# Nanobody variants against a Streptomyces DUF6314 protein

The nanobody covers a surface built mostly of β-strands on a DUF6314 domain-containing protein from Streptomyces, where an exposed strand edge lies beside aromatic, aliphatic and arginine side chains. All structures and binding effects here are computed, not measured.

Target sequence: MAHLTGRWTVHRVLRDLATGQEGTFRGTAVFRPAAGATHLLHVEDGGLTWNGVTGRAGRTLLLYGRPDGTADVRFADGRPFHPLDLRTGHWTTRHPCGRDRYDGTFTVVSADEWRLTWRTTGPAKDQLQHSVYRRADRP

Starting nanobody: QLQLVESGGGLVQAGGSMRLSCAASGSIRGYGMGWHRQAPGKQRELVAAISDRGTTYDDSVKGRFTISRDNTKNTVYLQMNSLKVEDTAVYYCARMMRLSVLNYYYWGQGTQVTVSS

Folding the sequences together gives this model.
Amino acid sequence: MAHLTGRWTVHRVLRDLATGQEGTFRGTAVFRPAAGATHLLHVEDGGLTWNGVTGRAGRTLLLYGRPDGTADVRFADGRPFHPLDLRTGHWTTRHPCGRDRYDGTFTVVSADEWRLTWRTTGPAKDQLQHSVYRRADRP
Amino acid sequence: QLQLVESGGGLVQAGGSMRLSCAASGSIRGYGMGWHRQAPGKQRELVAAISDRGTTYDDSVKGRFTISRDNTKNTVYLQMNSLKVEDTAVYYCARMMRLSVLNYYYWGQGTQVTVSS
Repeated sequence: MAHLTGRWTVHRVLRDLATGQEGTFRGTAVFRPAAGATHLLHVEDGGLTWNGVTGRAGRTLLLYGRPDGTADVRFADGRPFHPLDLRTGHWTTRHPCGRDRYDGTFTVVSADEWRLTWRTTGPAKDQLQHSVYRRADRP
Repeated sequence: QLQLVESGGGLVQAGGSMRLSCAASGSIRGYGMGWHRQAPGKQRELVAAISDRGTTYDDSVKGRFTISRDNTKNTVYLQMNSLKVEDTAVYYCARMMRLSVLNYYYWGQGTQVTVSS
């Protein structure tokens, strides 16, 4: 959890393997303490291109740290998403949602780079997202 | 490029009314749309959302605010009645983009609403 705190550049490629649609997200991710310091906010802001539509876009996740250095990741509305354990530098996780399944793979490449792949599978879905996070220099 | 442009903000006395508009440069038909707000020193929070399945409101604004849309004009509205000083914030229009596990919002630039006592 402490490793993630700070500002990162994000380059994400999105592919829908069922339809052939593709997209990208390029922007920043900030992991910062929430007011009251009970959790971290993971806030992304940047440009999203999907199916030919480009615009400014963003999202937020919540990270609740545990004493052992692991975390619970939640959606912005507080609903559970997945556990996170980066203590060994590699983590796989699964999030079921209805008839869909989301499989995540986290890889810490160095102090300044980590990567994330999500694969979504379901009756009508087969999607890949691959993200590279690189620690941003100070402003 | 998709742009969302908010308008209609300004200064209003407590108890007053204001209508915000959000003009989209592309189609909003079939997408969830919403208004979020961010007060100084606070996180951006959902105020109201509208989709094919209906409307949703934050508890603090229920009964006072109404979200609506005109798909032929690619415009979303927020009617704000019985305004309180606590409603002071920058209001952002959003188009929801559901990409599997990732929920993205396309954002506008925001419009300031200031409620004076």

Numbering is sequential along each chain, not an antibody scheme. Each variant mutates the incumbent, the best binder so far.

## p.Ser100Gly/p.Val101Pro

What do adjacent glycine and proline do in the binder's CDR3 loop?

Together they are expected to help, and this variant becomes the incumbent. Ser100 hydrogen-bonds to target Thr120 and Gln127, whereas Gly100 makes a backbone bond to Gln127. Pro101 keeps valine's packing against target Phe81, Tyr102 and Trp118, while binder Leu102 takes over Phe75. A flexible residue beside a rigid one may suit the turn, but neither earns separate credit.

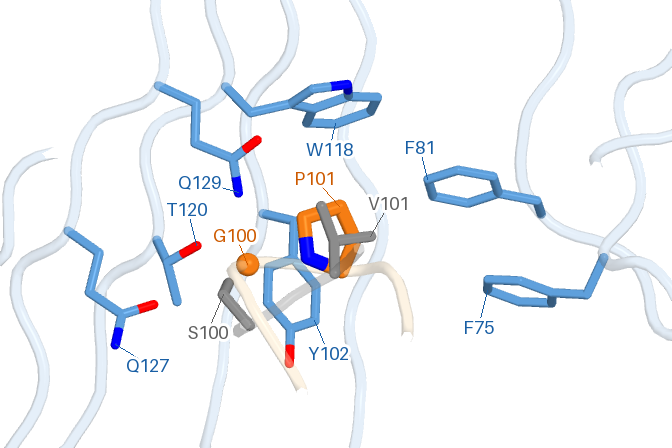
Mutations p.Ser100Gly/p.Val101Pro, with old side chains gray, new ones orange, and target residues including Phe81 and Gln127 blue. The close-ups each come from a single predicted structure, whose polar contacts are dashed; some don't hold up in repeat predictions, and the text doesn't count them.

## p.Tyr106Arg

Can arginine replace tyrosine at the end of CDR3?

The predicted loss is large, so tyrosine stays. Tyr106 rests against target Leu48, Gly55 and Ala57 and hydrogen-bonds to the Val53 backbone. Arginine bonds to the Leu48 backbone but loses that packing, and binder Leu2 loses its hold on target Val53 and Thr54. A charged chain probably suits this nonpolar patch poorly.

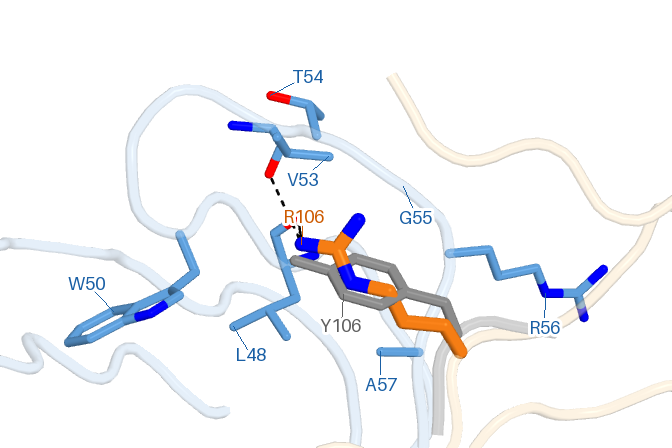
Mutation p.Tyr106Arg beside target Leu48, Val53 and Ala57.

## p.Pro101Phe

How does an aromatic ring fare in place of the new proline?

It scores below the incumbent and is dropped. Phenylalanine touches the same target residues, Phe81, Tyr102 and Trp118, while binder Arg98 loses its hydrogen bond to target Tyr102. Proline's backbone constraint may matter more than extra bulk.

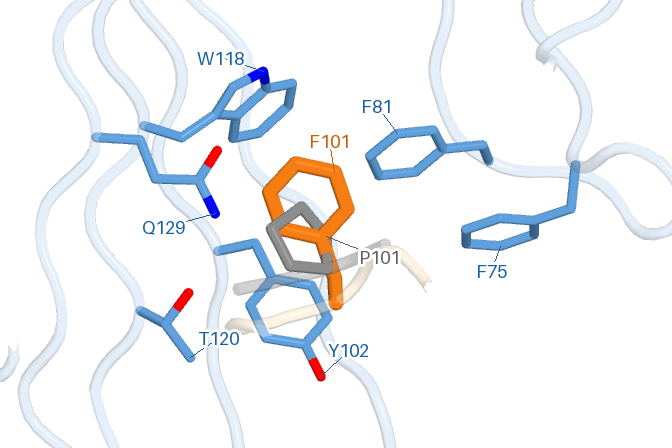
Mutation p.Pro101Phe with target Phe81, Tyr102 and Trp118.

## p.Tyr106Met

Would an uncharged, flexible chain serve at position 106?

Methionine is expected to hurt and is not kept. Of tyrosine's target partners only Gly55 remains, and binder Trp107 no longer packs against target Ala57. Hydrophobicity alone apparently cannot replace a flat ring bearing a hydroxyl.

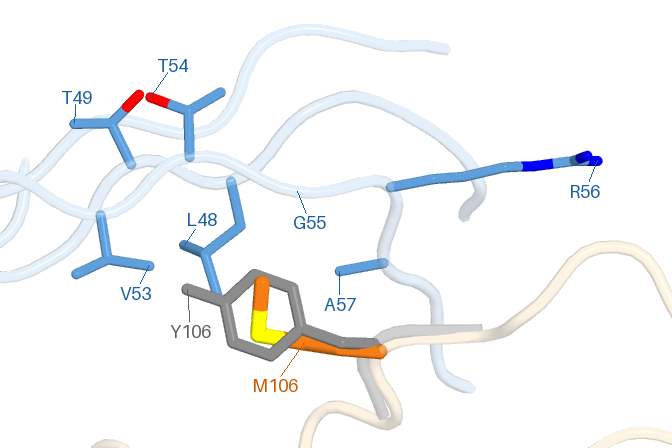
Mutation p.Tyr106Met near target Leu48, Gly55 and Ala57.

## p.Tyr104Leu

What happens when another CDR3 tyrosine becomes leucine?

The variant is predicted to bind more weakly, so the incumbent stands. Tyr104 hydrogen-bonds to target Arg12 and lies against Phe25, Leu48 and Arg59. Leucine reaches only Arg59, suggesting that it is too small to span this site.

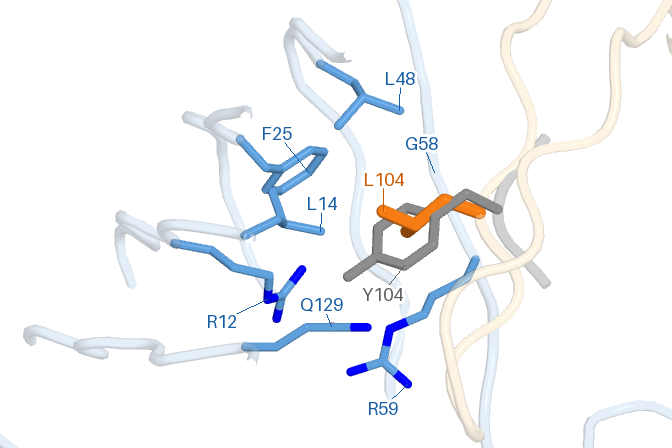
Mutation p.Tyr104Leu with target Arg12, Phe25 and Arg59.

## p.Pro101Trp/p.Leu102Ile

How does CDR3 respond to tryptophan at 101 and isoleucine at 102?

This pair scores far below the incumbent and is discarded. Trp101 adds target Leu61 and Phe75 to proline's contacts, but Ile102 gives up leucine's contacts with Leu61, Phe75 and Phe81, keeping only Arg59. The large ring may displace its neighbour, though the effects cannot be separated.

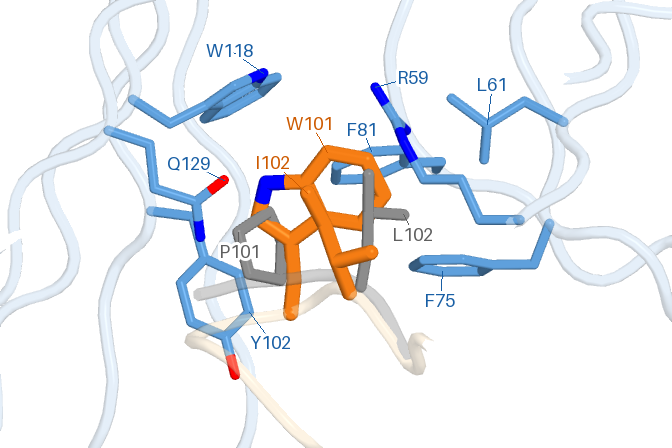
Mutations p.Pro101Trp/p.Leu102Ile among target Leu61, Phe75 and Phe81.

## p.Asp52Ser/p.Leu102Asp

What if CDR2 loses an aspartate and CDR3 acquires one?

Predicted binding is essentially unchanged, and the incumbent stays. Binder position 52 has no persistent target contact in either form. Asp102 keeps target Phe75 but loses Arg59, Leu61 and Phe81. The contacts do not explain why this is tolerated.

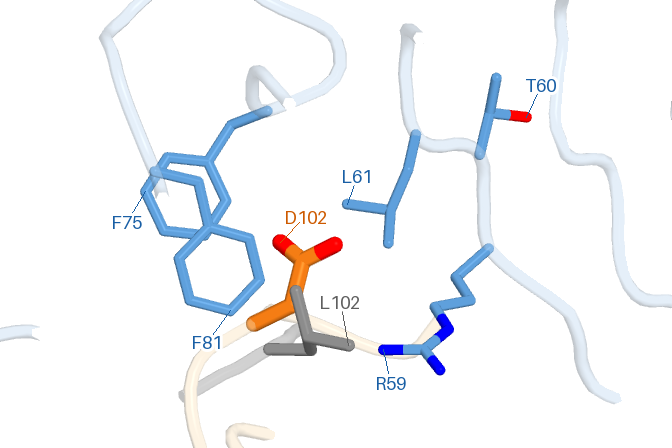
Mutation p.Leu102Asp near target Arg59, Phe75 and Phe81.

## p.Tyr104Trp

Does position 104 accept a larger ring?

Tryptophan is predicted to stabilize the complex and is carried forward. It retains target Phe25 and Arg59 and adds Ala57 and Gly58, giving up Leu48 and the hydrogen bond to Arg12. Binder Met97 now touches Leu48. Together with the leucine result, this suggests that broad aromatic coverage matters more here than the hydroxyl.

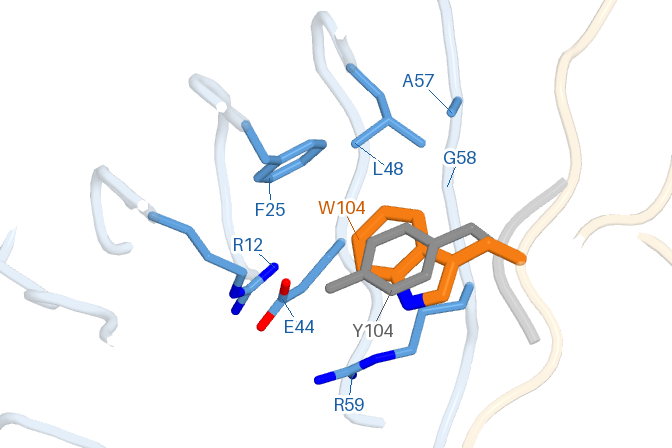
Mutation p.Tyr104Trp with target Phe25, Ala57, Gly58 and Arg59.

## p.Pro101Val/p.Tyr106Thr

What follows from restoring valine at 101 and placing threonine at 106?

A large predicted loss follows, and neither is kept. In the incumbent, Pro101 meets the target's aromatic cluster and Tyr106 covers target Leu48, Val53, Gly55 and Ala57. The variant cannot be placed reliably, so its contacts are unknown. Earlier results cast suspicion on losing tyrosine, without isolating it here.

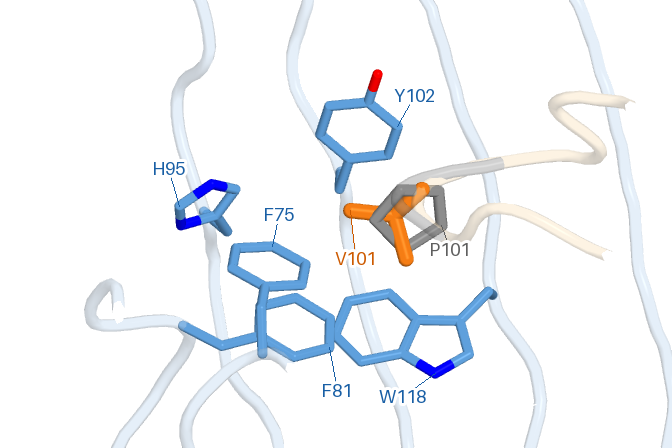
Mutation p.Pro101Val with target Phe81, Tyr102 and Trp118.

## p.Leu99Asn

Can polar asparagine stand in for a CDR3 leucine?

The variant is predicted to bind more tightly and becomes the incumbent. Leucine's packing against target Leu14, Leu48 and Trp50 gives way to backbone hydrogen bonds with Trp50 and Gln127. Binder Arg98 gains backbone bonds with target Trp50 and Asn51, while binder Pro101 moves from target Phe81 and Tyr102 to Leu14. The benefit plausibly comes from the loop settling differently.

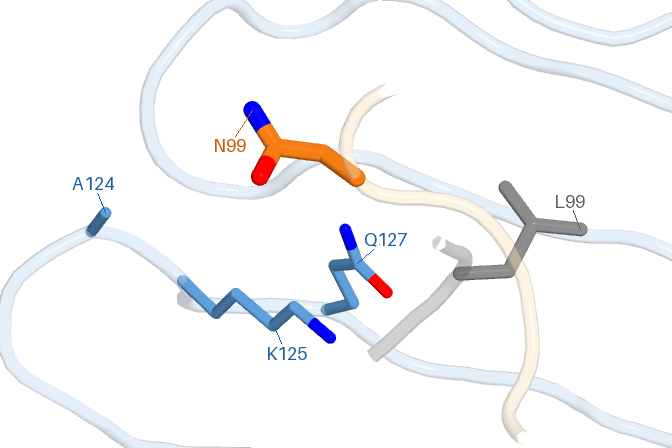
Mutation p.Leu99Asn near target Lys125 and Gln127, with the old binder overlaid on the new pose.

## p.Leu102Phe

How does phenylalanine compare with leucine at binder position 102?

It is expected to hurt greatly, so leucine remains. Leu102 makes a backbone hydrogen bond with target Arg59 and nestles against Phe75, Phe81 and Tyr102. Phenylalanine instead touches Arg59, Leu61, Phe81, Trp118 and Gln129, and the loop's backbone bonds with target Trp50 and Asn51 disappear. Accommodating the ring seems to undo the new arrangement.

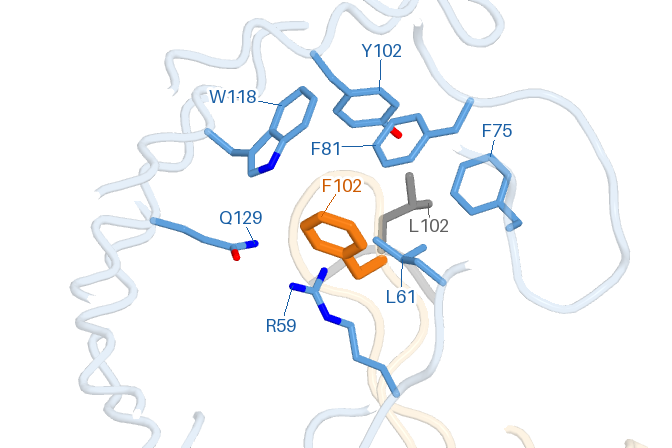
Mutation p.Leu102Phe among target Arg59, Phe81 and Trp118.

## p.Pro101Ser/p.Leu102Gly

What is the effect of small residues at both 101 and 102?

The pair is predicted to destabilize the complex severely and is dropped. Ser101 trades packing against target Leu14 and Gln129 for hydrogen bonds with Arg59 and Gln129, while Gly102 leaves the aromatics and only grazes Arg59. The binder shifts, losing its backbone bonds with target Trp50 and Asn51. Lost packing and added flexibility may both contribute.

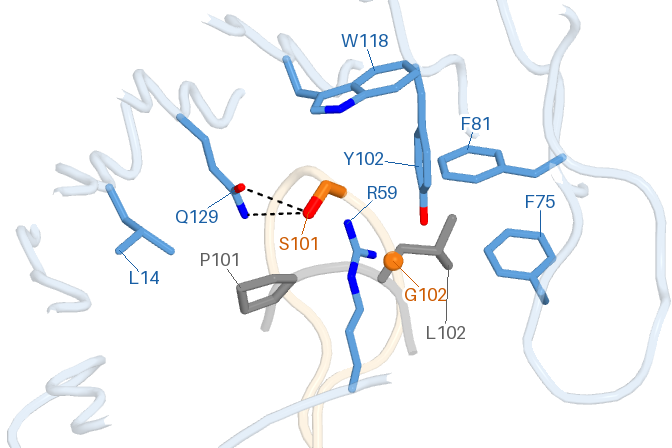
Mutations p.Pro101Ser/p.Leu102Gly with target Leu14, Arg59 and Gln129.

## p.Leu102Val/p.Tyr106Met

Can positions 102 and 106 both take other hydrophobic residues?

The variant scores far below the incumbent, which stays. In a shifted pose, Val102 touches target Arg59, Leu61 and Phe81 but misses Phe75 and Tyr102. Met106 keeps target Leu48 and Gly55 but loses Val53 and Ala57. Either mutation could be responsible.

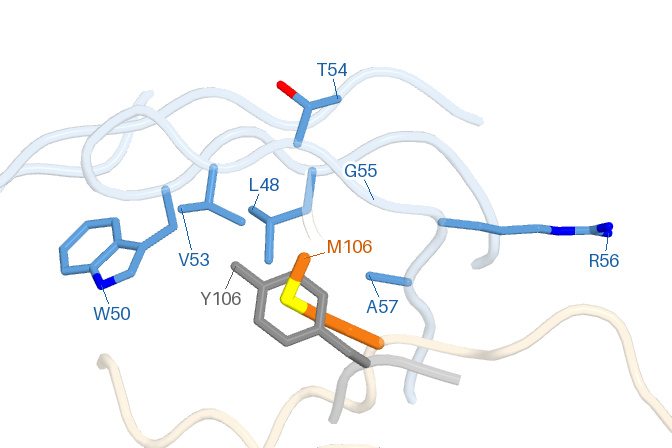
Mutation p.Tyr106Met from this pair, beside target Leu48, Val53 and Gly55.

## p.Tyr106Met

What does methionine at 106 do alone in the present incumbent?

It brings a large predicted loss and is again rejected. No trustworthy pose emerges to show what replaces tyrosine's packing and its bond to the target Val53 backbone. This mutation could account for the preceding loss, although that does not clear valine at 102.

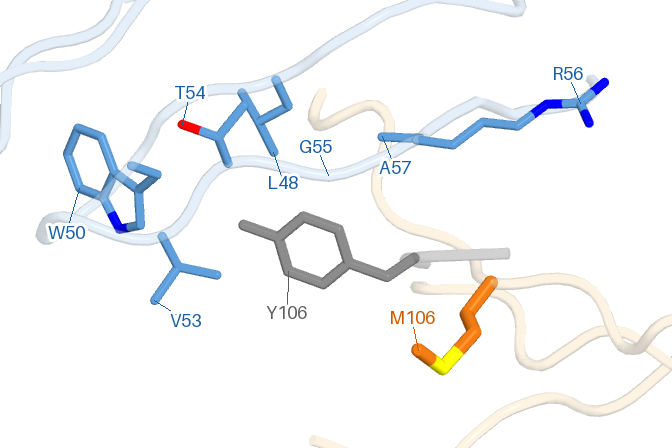
Mutation p.Tyr106Met with target Leu48, Val53 and Ala57.

## p.Asn99Asp/p.Tyr105Asn

How does CDR3 fare with aspartate at 99 and asparagine at 105?

The variant is predicted to bind much more weakly and is discarded. In the incumbent, Asn99 has backbone bonds with target Trp50 and Gln127, and Tyr105 pairs its backbone with target Gly58. The variant's placement is too uncertain for contacts to explain the loss.

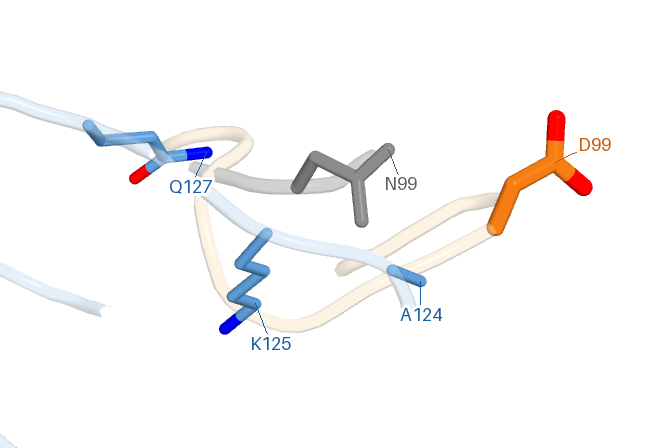
Mutation p.Asn99Asp near target Lys125 and Gln127, with the variant overlaid on the incumbent's pose.

## p.Leu102Asp/p.Trp104Tyr

What if aspartate at 102 accompanies a return to tyrosine at 104?

The combination is expected to hurt and is not adopted. Asp102 touches and hydrogen-bonds to target Tyr102 but loses Arg59, Phe75 and Phe81. Tyr104 keeps most of tryptophan's packing and hydrogen-bonds to target Arg12 and Glu44. The added polar bonds apparently do not repay the lost nonpolar contact.

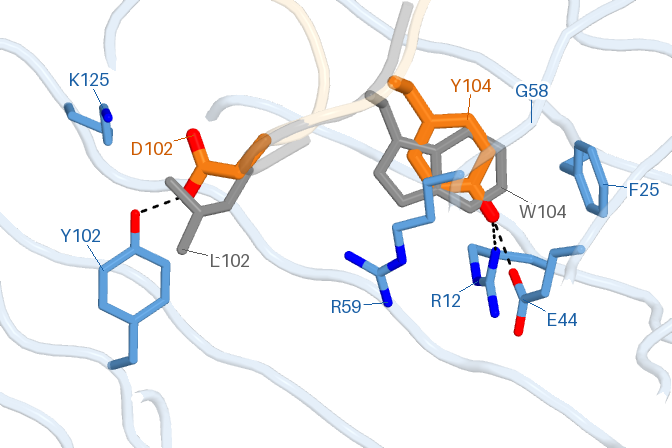
Mutations p.Leu102Asp/p.Trp104Tyr with target Arg12, Glu44 and Tyr102.

## The resulting design: p.Leu99Asn/p.Ser100Gly/p.Val101Pro/p.Tyr104Trp

The best design carries these four mutations and is predicted to bind far more tightly than the start.

Final sequence: QLQLVESGGGLVQAGGSMRLSCAASGSIRGYGMGWHRQAPGKQRELVAAISDRGTTYDDSVKGRFTISRDNTKNTVYLQMNSLKVEDTAVYYCARMMRNGPLNWYYWGQGTQVTVSS

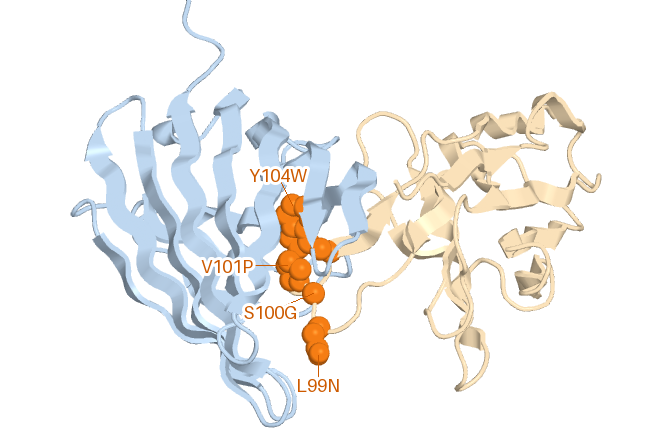
The final complex, with target pale blue, binder pale orange, and side chains differing from the start as orange spheres.

What, then, does this target want? The predictions favor a binder that pairs with its strand edge, as the backbones of binder Leu2, Tyr105 and Trp107 do with target Thr54, Gly58 and Arg56. Alongside, they favor a broad aromatic at binder position 104, with tryptophan above tyrosine above leucine, and tyrosine at 106, where every variant replacing it scores lower.

Within CDR3, they favor Asn99 with the Gly100–Pro101 pair, probably for loop shape and backbone hydrogen bonding, and Leu102 against the target's aromatic cluster, although aspartate there is tolerated in one earlier pairing. They disfavor bulky rings at 101 or 102, shrinking both together, and giving up the rings at 104 or 106.